# Designing an antibody against a Nakamurella PASTA domain-containing protein

The target is a PASTA domain-containing protein from Nakamurella.

Target sequence: MSRTVVTVPDVVGAGYADARRVAVAAGLLVVGVAPDGTPVPDDSAGLVVEQDPLPGEALRAGDTLQLRVGRPPGGDREPRDPDPLTHTGHGVPTDPPAERTDPDDDPDLVPA

Starting antibody Fv, numbered sequentially along each chain: VH: QVQLQQSGPELVRPGASVKMSCKASGYDFTDFNMHWVKQRPGQALEWIGMIYPELGLVTLNQKFRGKATLNVDKSSNTAYMQLSSLTSEDSAVYYCARGDVNLDYWGQGTTLTVSS VL: DIQMTQSPASLSASVGETVTITCRASENINDFLTWYQQKQGKSPQLLVYNAKYLKEGVPSRFSGSGSGTQFSLKINSLQPEDFGGYFCQHIRRTPLTFGGGTKLEVK

Here is the predicted structure of the unmutated complex.
């Protein structure tokens, strides 16, 4: 069974924790890096300043989205809310209930 | 402060099923994937799969489809893995580990012995 | 699935020696590779993030390198506490496959 296609969410400008939750909920894995490329902890308090792939591109469930995380928000500006980009003109799929573990499972092989 | 406490060792017969647990504390259980890893004697590691507890979203390694079933109980901050149709090849230590992709917090392991 | 080929499977060395362990990925994984250390009877512990960045507290005698498909973990001037198991894992996409492991033993 093929892994589900995922539209990459738009999370630049969001707080890293919120961006991570949106991406993970879409079925993606997340790697966070600082601007110099060093890894950041999963609970880092920074803002997403870049992402790879770009918003709207296609990945498959279980693929890794890299987020570049800048300094924490300061001053009078709050982080934006991430945009899941679940569609551009499509509704959210309602078919499988959450208790189903497809689609997913990319490992859809006959047991030995 | 993050802790993953796994259930105790299991000795079971071939053909049976076993369910092991991983109780999490020190963080928001629903926010992070919980991974399961098999380690047979000789220290080879196999990634079994992961579950995102907020949604119950499971991703399994295809090698373990039909063998492993992952679940969570959000009210008790506990992840579960059931292994079915056990054979001697299932004898191993099984770990739970937390992380999105970098597994920085691991449980102590549950030893499963399948013996006739 | 991405396959990880780790070598050597077993390595004997003396305290003070320098050793290198390698992992090869069956396709490009950029720098999406993690190294773990596992001492006898213990859970694995994360050692290196993203191919080359040491986890806080890891001694500088450890170094990771590589990108793409070829990766190495080097341990300079081995200490007694360095003996044990080492393994790589790619984090490019599921399944998050491990290398076969390296057992580093005192000679």
């Amino acid at each position: 069974m093929s892994r589900t296609v995922v539209t990459v969410p738009d999370v630049v400008g969001a707080g890293y924790a919120d961006a991570r939750r949106v991406a993970v909920a879409a079925g993606l894995l997340v790697v966070g890096v600082a601007p110099d490329g060093t890894p950041v902890p999963d609970d880092s308090a920074g803002l997403v300043v870049e992402q790879d792939p770009l918003p709207g591109e296609a990945l498959r469930a279980g693929d890794t989205l890299q987020l570049r995380v800048g300094r924490p928000p300061g001053g009078d500006r709050e982080p934006r809310d991430p945009d899941p980009l679940t569609h551009t003109g499509h509704g959210v799929p309602t078919d499988p209930p959450a208790e189903r573990t497809d689609p997913d499972d990319d490992p859809d092989l006959v047991p030995a | 402060q993050v802790q993953l406490q796994q259930s105790g060792p299991e000795l079971v017969r071939p053909g049976a099923s076993v369910k092991m647990s991983c109780k999490a504390s020190g963080y928001d259980f629903t926010d992070f994937n919980m991974h399961w890893v098999k380690q047979r004697p000789g220290q080879a590691l196999e990634w079994i799969g992961m579950i995102y507890p907020e949604l119950g979203l499971v991703t399994l390694n295809q090698k373990f489809r039909g063998k492993a079933t992952l679940n969570v109980d959000k009210s008790s901050n506990t992840a579960y893995m059931q292994l079915s149709s056990l054979t001697s090849e299932d004898s191993a230590v099984y770990y739970c580990a937390r992380g999105d992709v970098n597994l920085d917090y691991w449980g102590q392991g549950t030893t499963l012995t399948v013996s006739s | 699935d991405i396959q990880m080929t780790q070598s050597p499977a077993s390595l004997s060395a003396s305290v003070g020696e320098t050793v290198t362990i390698t992992c090869r990925a069956s396709e490009n994984i950029n720098d999406f590779l993690t190294w773990y250390q596992q001492k006898q009877g213990k859970s694995p512990q994360l050692l290196v993030y993203n191919a080359k960045y040491l986890k806080e507290g890891v001694p500088s005698r450890f170094s990771g390198s590589g990108s793409g498909t070829q990766f190495s973990l080097k341990i300079n001037s081995l200490q007694p506490e360095d003996f044990g198991g080492y393994f790589c894992q790619h984090i490019r996409r599921t399944p998050l496959t491990f290398g076969g492991g390296t057992k580093l033993e005192v000679k």

All structures and binding outcomes here are computed predictions, not measurements.

## The flanks: target Arg20, Pro39 and Asp52

Problem: What happens with heavy-chain F32D in CDR-H1 and R98K in CDR-H3?

Solution: The modelled interface deteriorates sharply, so the starting design remains the reference, our best so far. Heavy-chain Phe32 rests against target Arg20 and Asp42, while heavy-chain Arg98 only grazes Asp42. A new aspartate might repel Asp42, but the candidate has no reliable pose to check.

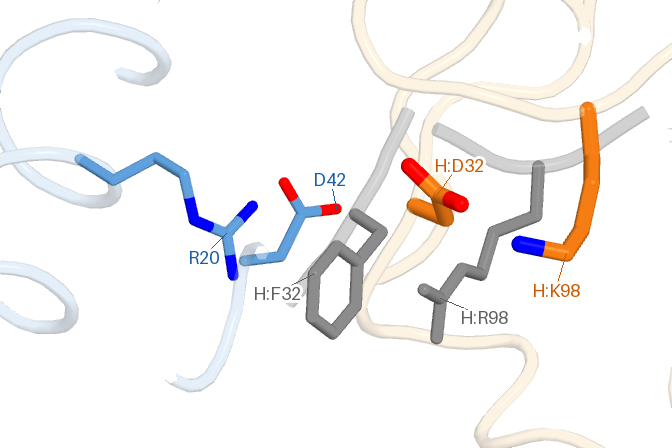
Heavy-chain F32D and R98K beside target Arg20 and Asp42, with old side chains gray, new ones orange and target residues blue. The close-ups each come from a single predicted structure, whose polar contacts are dashed; a bond that most other predictions lack is treated as absent in the text.

Problem: How do heavy-chain V58M in CDR-H2 and light-chain Y53D in CDR-L2 fare?

Solution: They cause a large deterioration, leaving no dependable model of the complex. Heavy-chain Val58 has no steady target contact, whereas light-chain Tyr53 lies along the target's Gly37, Thr38 and Pro39. A small, charged aspartate probably covers that loop poorly.

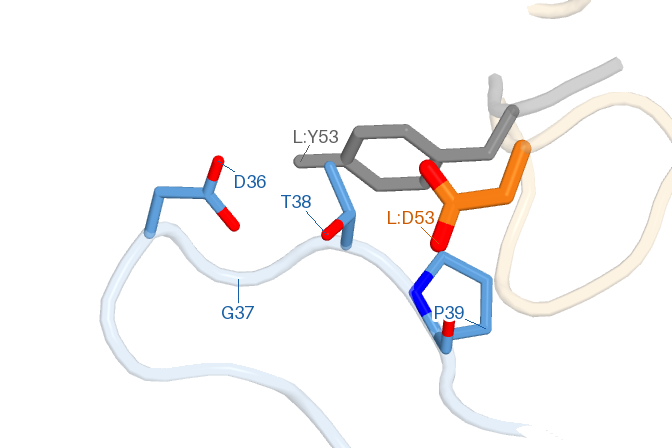
Light-chain Y53D, overlaid on the earlier pose, near target Asp36 through Pro39.

Problem: What about light-chain Y53I with R92E in CDR-L3?

Solution: Again the modelled interface deteriorates severely, and the pose is uncertain. Isoleucine is hydrophobic but lacks tyrosine's flat face. Light-chain Arg92 hydrogen-bonds to target Thr64 through its backbone, which glutamate could also do, so the charge reversal's role is unclear.

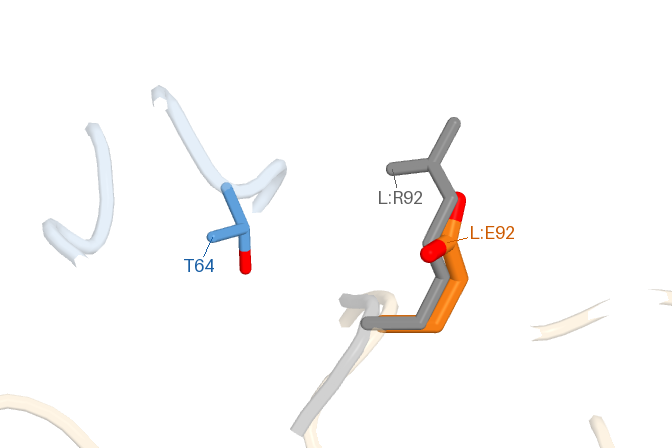
Light-chain R92E, overlaid on the earlier pose, near target Thr64.

Problem: What follows from heavy-chain D31G in CDR-H1 and light-chain N30R in CDR-L1?

Solution: The modelled interface improves greatly, and this candidate becomes the reference. Light-chain Arg30 forms a salt bridge with target Asp52, where the shorter, neutral asparagine had no steady partner. Heavy-chain Gly31 gives up a salt bridge to target Arg21 and a backbone hydrogen bond to Arg20. Elsewhere, heavy-chain Gln62 meets target Met1, and light-chain Asn50 eases off target Pro39. The new charge pair may outweigh the losses, though neither replacement is tested alone.

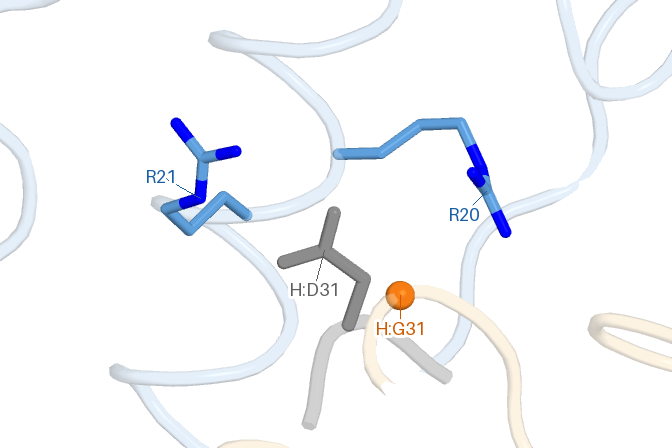
Heavy-chain D31G beside target Arg20 and Arg21.

## The target's helix and its Gly62 loop

Problem: Where do heavy-chain L57V in CDR-H2 and light-chain D31N in CDR-L1 lead?

Solution: The modelled interface improves, and both replacements join the reference. Heavy-chain Val57 settles against Val24 on the target's helix, a hydrophobic match that leucine only brushed. Light-chain Asn31 loses a marginal touch with target Gln66. Heavy-chain Tyr52 gains contact with target Arg20 and Arg21, and heavy-chain Asp100 hydrogen-bonds to target Tyr16, suggesting a closer fit along the helix.

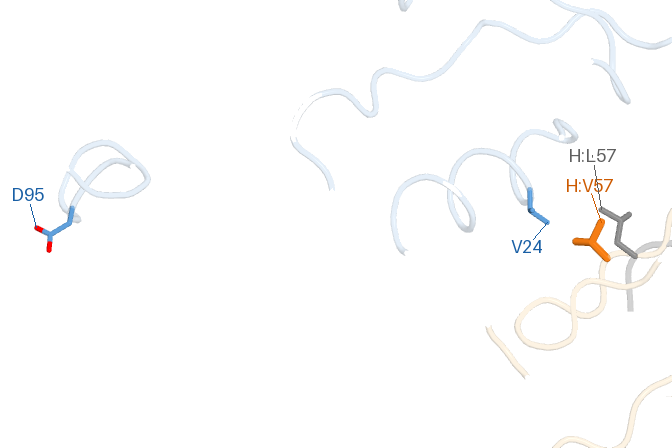
Heavy-chain L57V with target Val24 and Asp95.

Problem: What do light-chain I91V and R93S do in CDR-L3?

Solution: The modelled interface holds about level, and the reference stays. Although the pose shifts, light-chain Val91 keeps the backbone hydrogen bond to target Thr64. Light-chain Ser93 still touches target Asp63 and removes a positive charge near target Arg3, without evident net benefit.

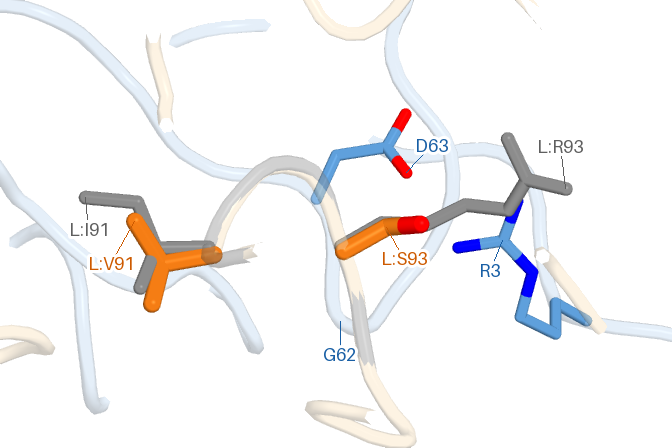
Light-chain I91V and R93S near target Arg3, Gly62 and Asp63, with the old binder overlaid on the new pose.

Problem: And heavy-chain E54D in CDR-H2 with light-chain T94V in CDR-L3?

Solution: The outcome is essentially unchanged, so neither is kept. In a shifted pose, heavy-chain Asp54 adds a salt bridge to target Arg21, which glutamate already touched. Light-chain Val94, shaped much like threonine, preserves contact with target Leu29 and the backbone hydrogen bond to Gly62. An extra salt bridge does not guarantee progress.

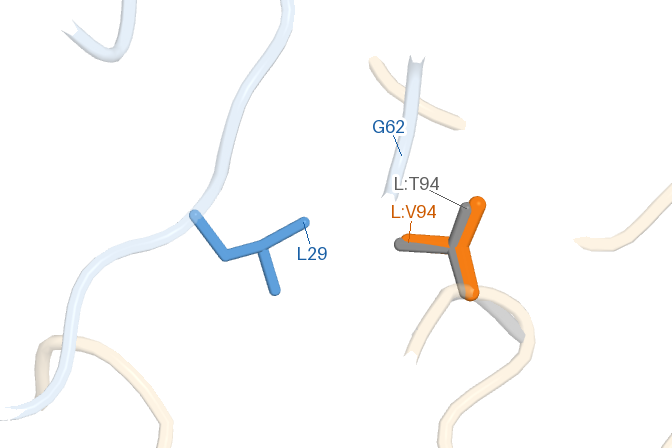
Light-chain T94V beside target Leu29 and Gly62.

## The heavy-chain loops around target Arg20

Problem: How does heavy-chain G31D combine with D100Y in CDR-H3?

Solution: The modelled interface deteriorates markedly. Heavy-chain Asp100 forms a salt bridge with target Arg20 and a hydrogen bond with Tyr16. Tyrosine loses both, though it hydrogen-bonds to Arg20. The restored heavy-chain Asp31 scarcely reaches that arginine, and heavy-chain Phe32 and Tyr52 lose their packing against it. The charge pair may organize this whole cluster.

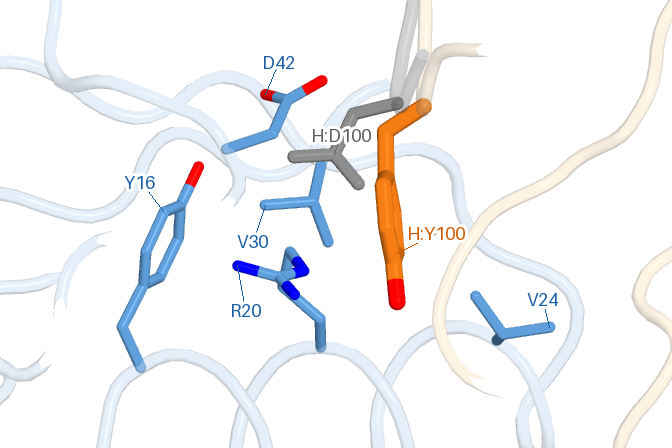
Heavy-chain D100Y among target Tyr16, Arg20, Val24, Val30 and Asp42.

Problem: What if heavy-chain G31D accompanies E54D instead?

Solution: The modelled interface deteriorates. Heavy-chain Asp31 retains the backbone hydrogen bond to target Arg20 that glycine makes in the current reference, and heavy-chain Asp54 pairs with target Arg21. However, the pose shifts: heavy-chain Tyr52 and Asp100 stop packing against Arg20, and the bond to target Tyr16 disappears. Since E54D appeared in a neutral candidate, suspicion falls tentatively on G31D.

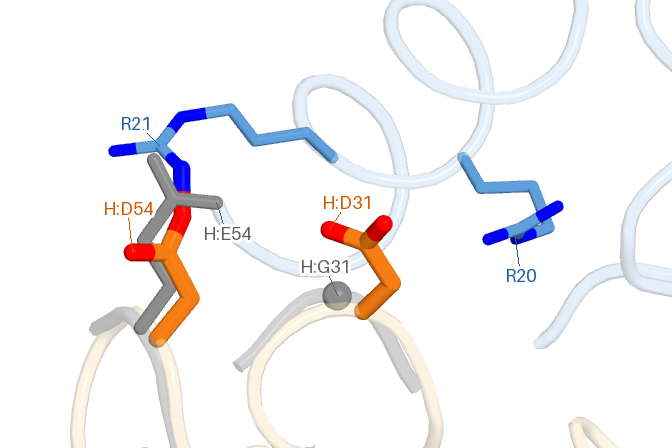
Heavy-chain G31D and E54D beside target Arg20 and Arg21.

## The aromatic contacts and CDR-H3

Problem: What comes of heavy-chain L55V in CDR-H2 plus light-chain Y53L?

Solution: A large deterioration of the modelled interface follows. The shorter heavy-chain Val55 loses target Ala25, and light-chain Leu53 keeps target Gly37 and Pro39 but loses Thr38. In the shifted pose, heavy-chain Tyr52 leaves both helix arginines. A new salt bridge from heavy-chain Asp28 to target Arg21 apparently cannot compensate.

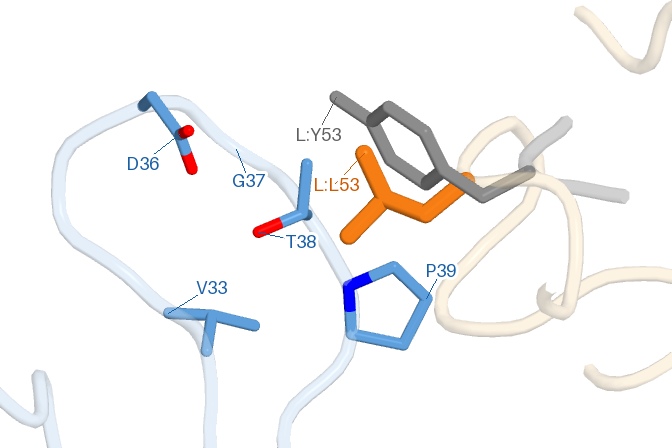
Light-chain Y53L near target Val33 and Asp36 through Pro39.

Problem: How does the design respond to heavy-chain F32Y and D100K?

Solution: Its modelled interface deteriorates steeply. Heavy-chain Lys100 puts a positive charge beside target Arg20, likely turning attraction into repulsion. The pose moves, and heavy-chain Tyr32 retains target Asp42 but loses phenylalanine's contacts with Arg20 and Asp43.

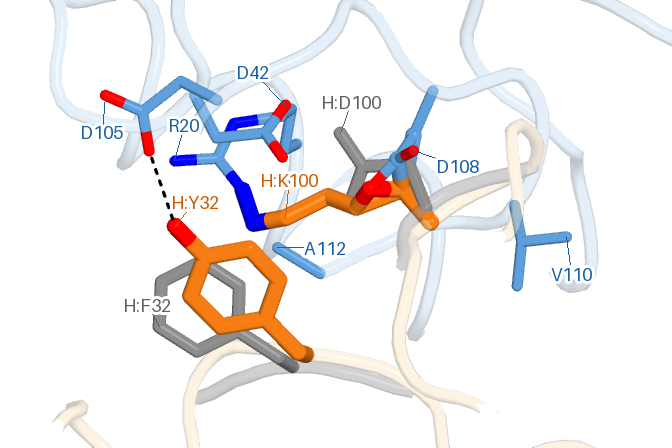
Heavy-chain F32Y and D100K near target Arg20 and Asp42, with the old binder overlaid on the new pose.

Problem: What about heavy-chain Y52L in CDR-H2 and light-chain F32Y in CDR-L1?

Solution: The modelled interface deteriorates greatly. Heavy-chain Tyr52 spans target Arg20, Arg21 and Val24, but leucine reaches only Val24, perhaps because arginines favor lying against a broad ring. Light-chain Tyr32 keeps target Thr64 but loses hydrophobic Val31, so either replacement could contribute.

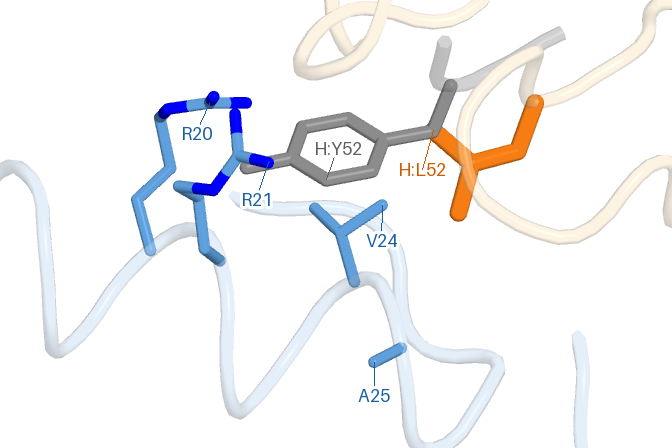
Heavy-chain Y52L beside target Arg20, Arg21, Val24 and Ala25.

Problem: How do heavy-chain V101L in CDR-H3 and light-chain Y53H compare with the reference?

Solution: With this pair, the modelled interface deteriorates. Heavy-chain Leu101 keeps target Leu29 but trades Val31 for the more polar Thr64. Light-chain His53 holds target Thr38 and Pro39 while missing Gly37, suggesting that the smaller ring covers too little of the loop.

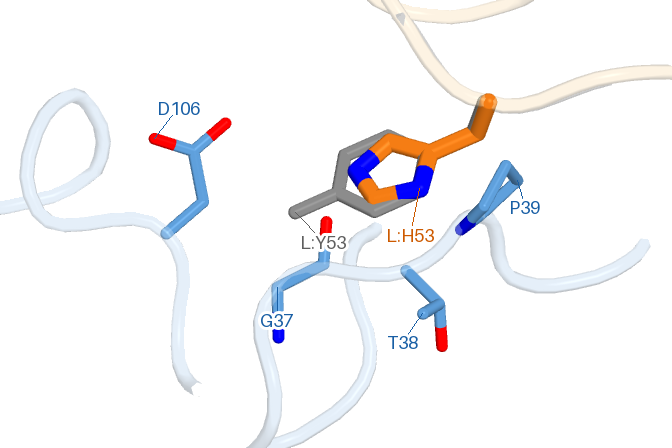
Light-chain Y53H near target Gly37, Thr38 and Pro39, with the old binder overlaid on the new pose.

Problem: What happens when heavy-chain D100K joins light-chain N50M in CDR-L2?

Solution: The modelled interface deteriorates heavily. Light-chain Met50 nestles against target Val31 and Pro39, which asparagine only skimmed. Yet heavy-chain Lys100 retains only packing with target Asp42, and heavy-chain Phe32 and Tyr52 slip off target Arg20 as the pose shifts. The missing aspartate is again a plausible cause.

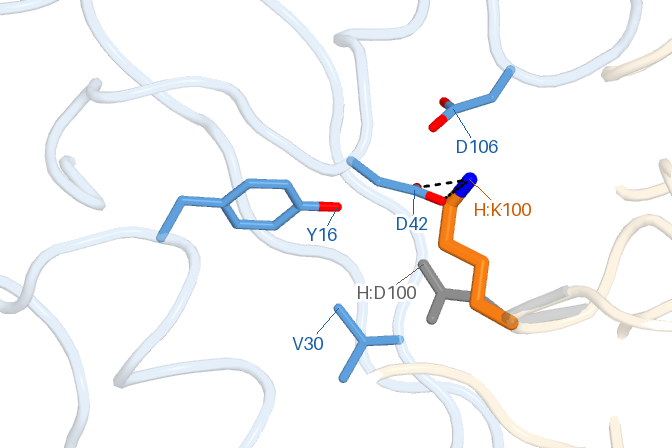
Heavy-chain D100K near target Tyr16, Val30 and Asp42, with the old binder overlaid on the new pose.

Problem: What is the effect of heavy-chain Y52W with light-chain L96W in CDR-L3?

Solution: The modelled interface deteriorates drastically, with no trustworthy pose. In the reference, heavy-chain Tyr52 lies against the target's helix and light-chain Leu96 grazes target Leu29. Tryptophan may be too bulky at either site, but no new contacts are available to confirm this.

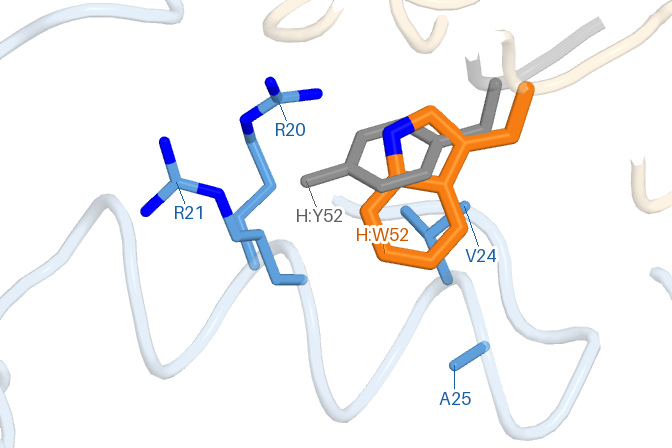
Heavy-chain Y52W with target Arg20, Arg21, Val24 and Ala25.

## The whole interface

The best design carries heavy-chain D31G and L57V with light-chain N30R and D31N. Its modelled interface is confidently predicted and improves greatly on the start.

Final sequence: VH: QVQLQQSGPELVRPGASVKMSCKASGYDFTGFNMHWVKQRPGQALEWIGMIYPELGVVTLNQKFRGKATLNVDKSSNTAYMQLSSLTSEDSAVYYCARGDVNLDYWGQGTTLTVSS VL: DIQMTQSPASLSASVGETVTITCRASENIRNFLTWYQQKQGKSPQLLVYNAKYLKEGVPSRFSGSGSGTQFSLKINSLQPEDFGGYFCQHIRRTPLTFGGGTKLEVK

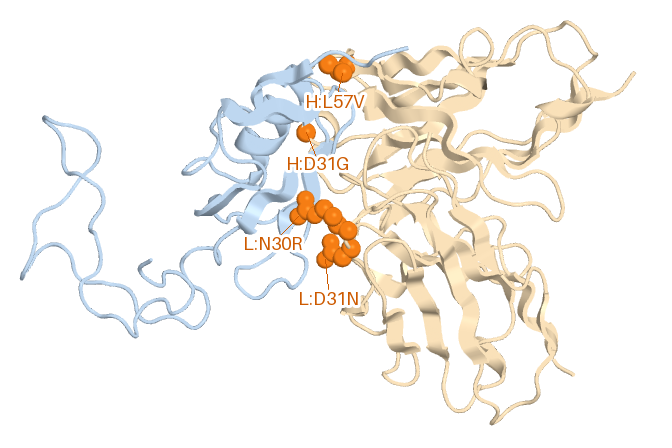
The final complex, with the target pale blue, the binder pale orange and side chains that differ from the start as orange spheres.

Because replacements come in pairs, preferences at single positions are inferences. On the heavy chain, the predictions favor acidic Asp100 facing target Arg20 and Tyr16, with aromatic Phe32 and Tyr52 and tiny Gly31 around that arginine. They also favor hydrophobic heavy-chain Leu55 and Val57 against target Ala25 and Val24, and heavy-chain Met50 and Val101 against target Leu29.

On the light chain, they favor positive Arg30 near target Asp52, the broad Tyr53 ring across target Gly37 to Pro39, and nonpolar Phe32 against target Val31. CDR-L3 holds target Gly62 and Thr64 through its backbone and tolerates some side-chain variation.

The predictions discourage removing the negative charge at heavy-chain position 100, resizing the aromatic contacts, or gaining a salt bridge to target Arg21 at the expense of packing around Arg20.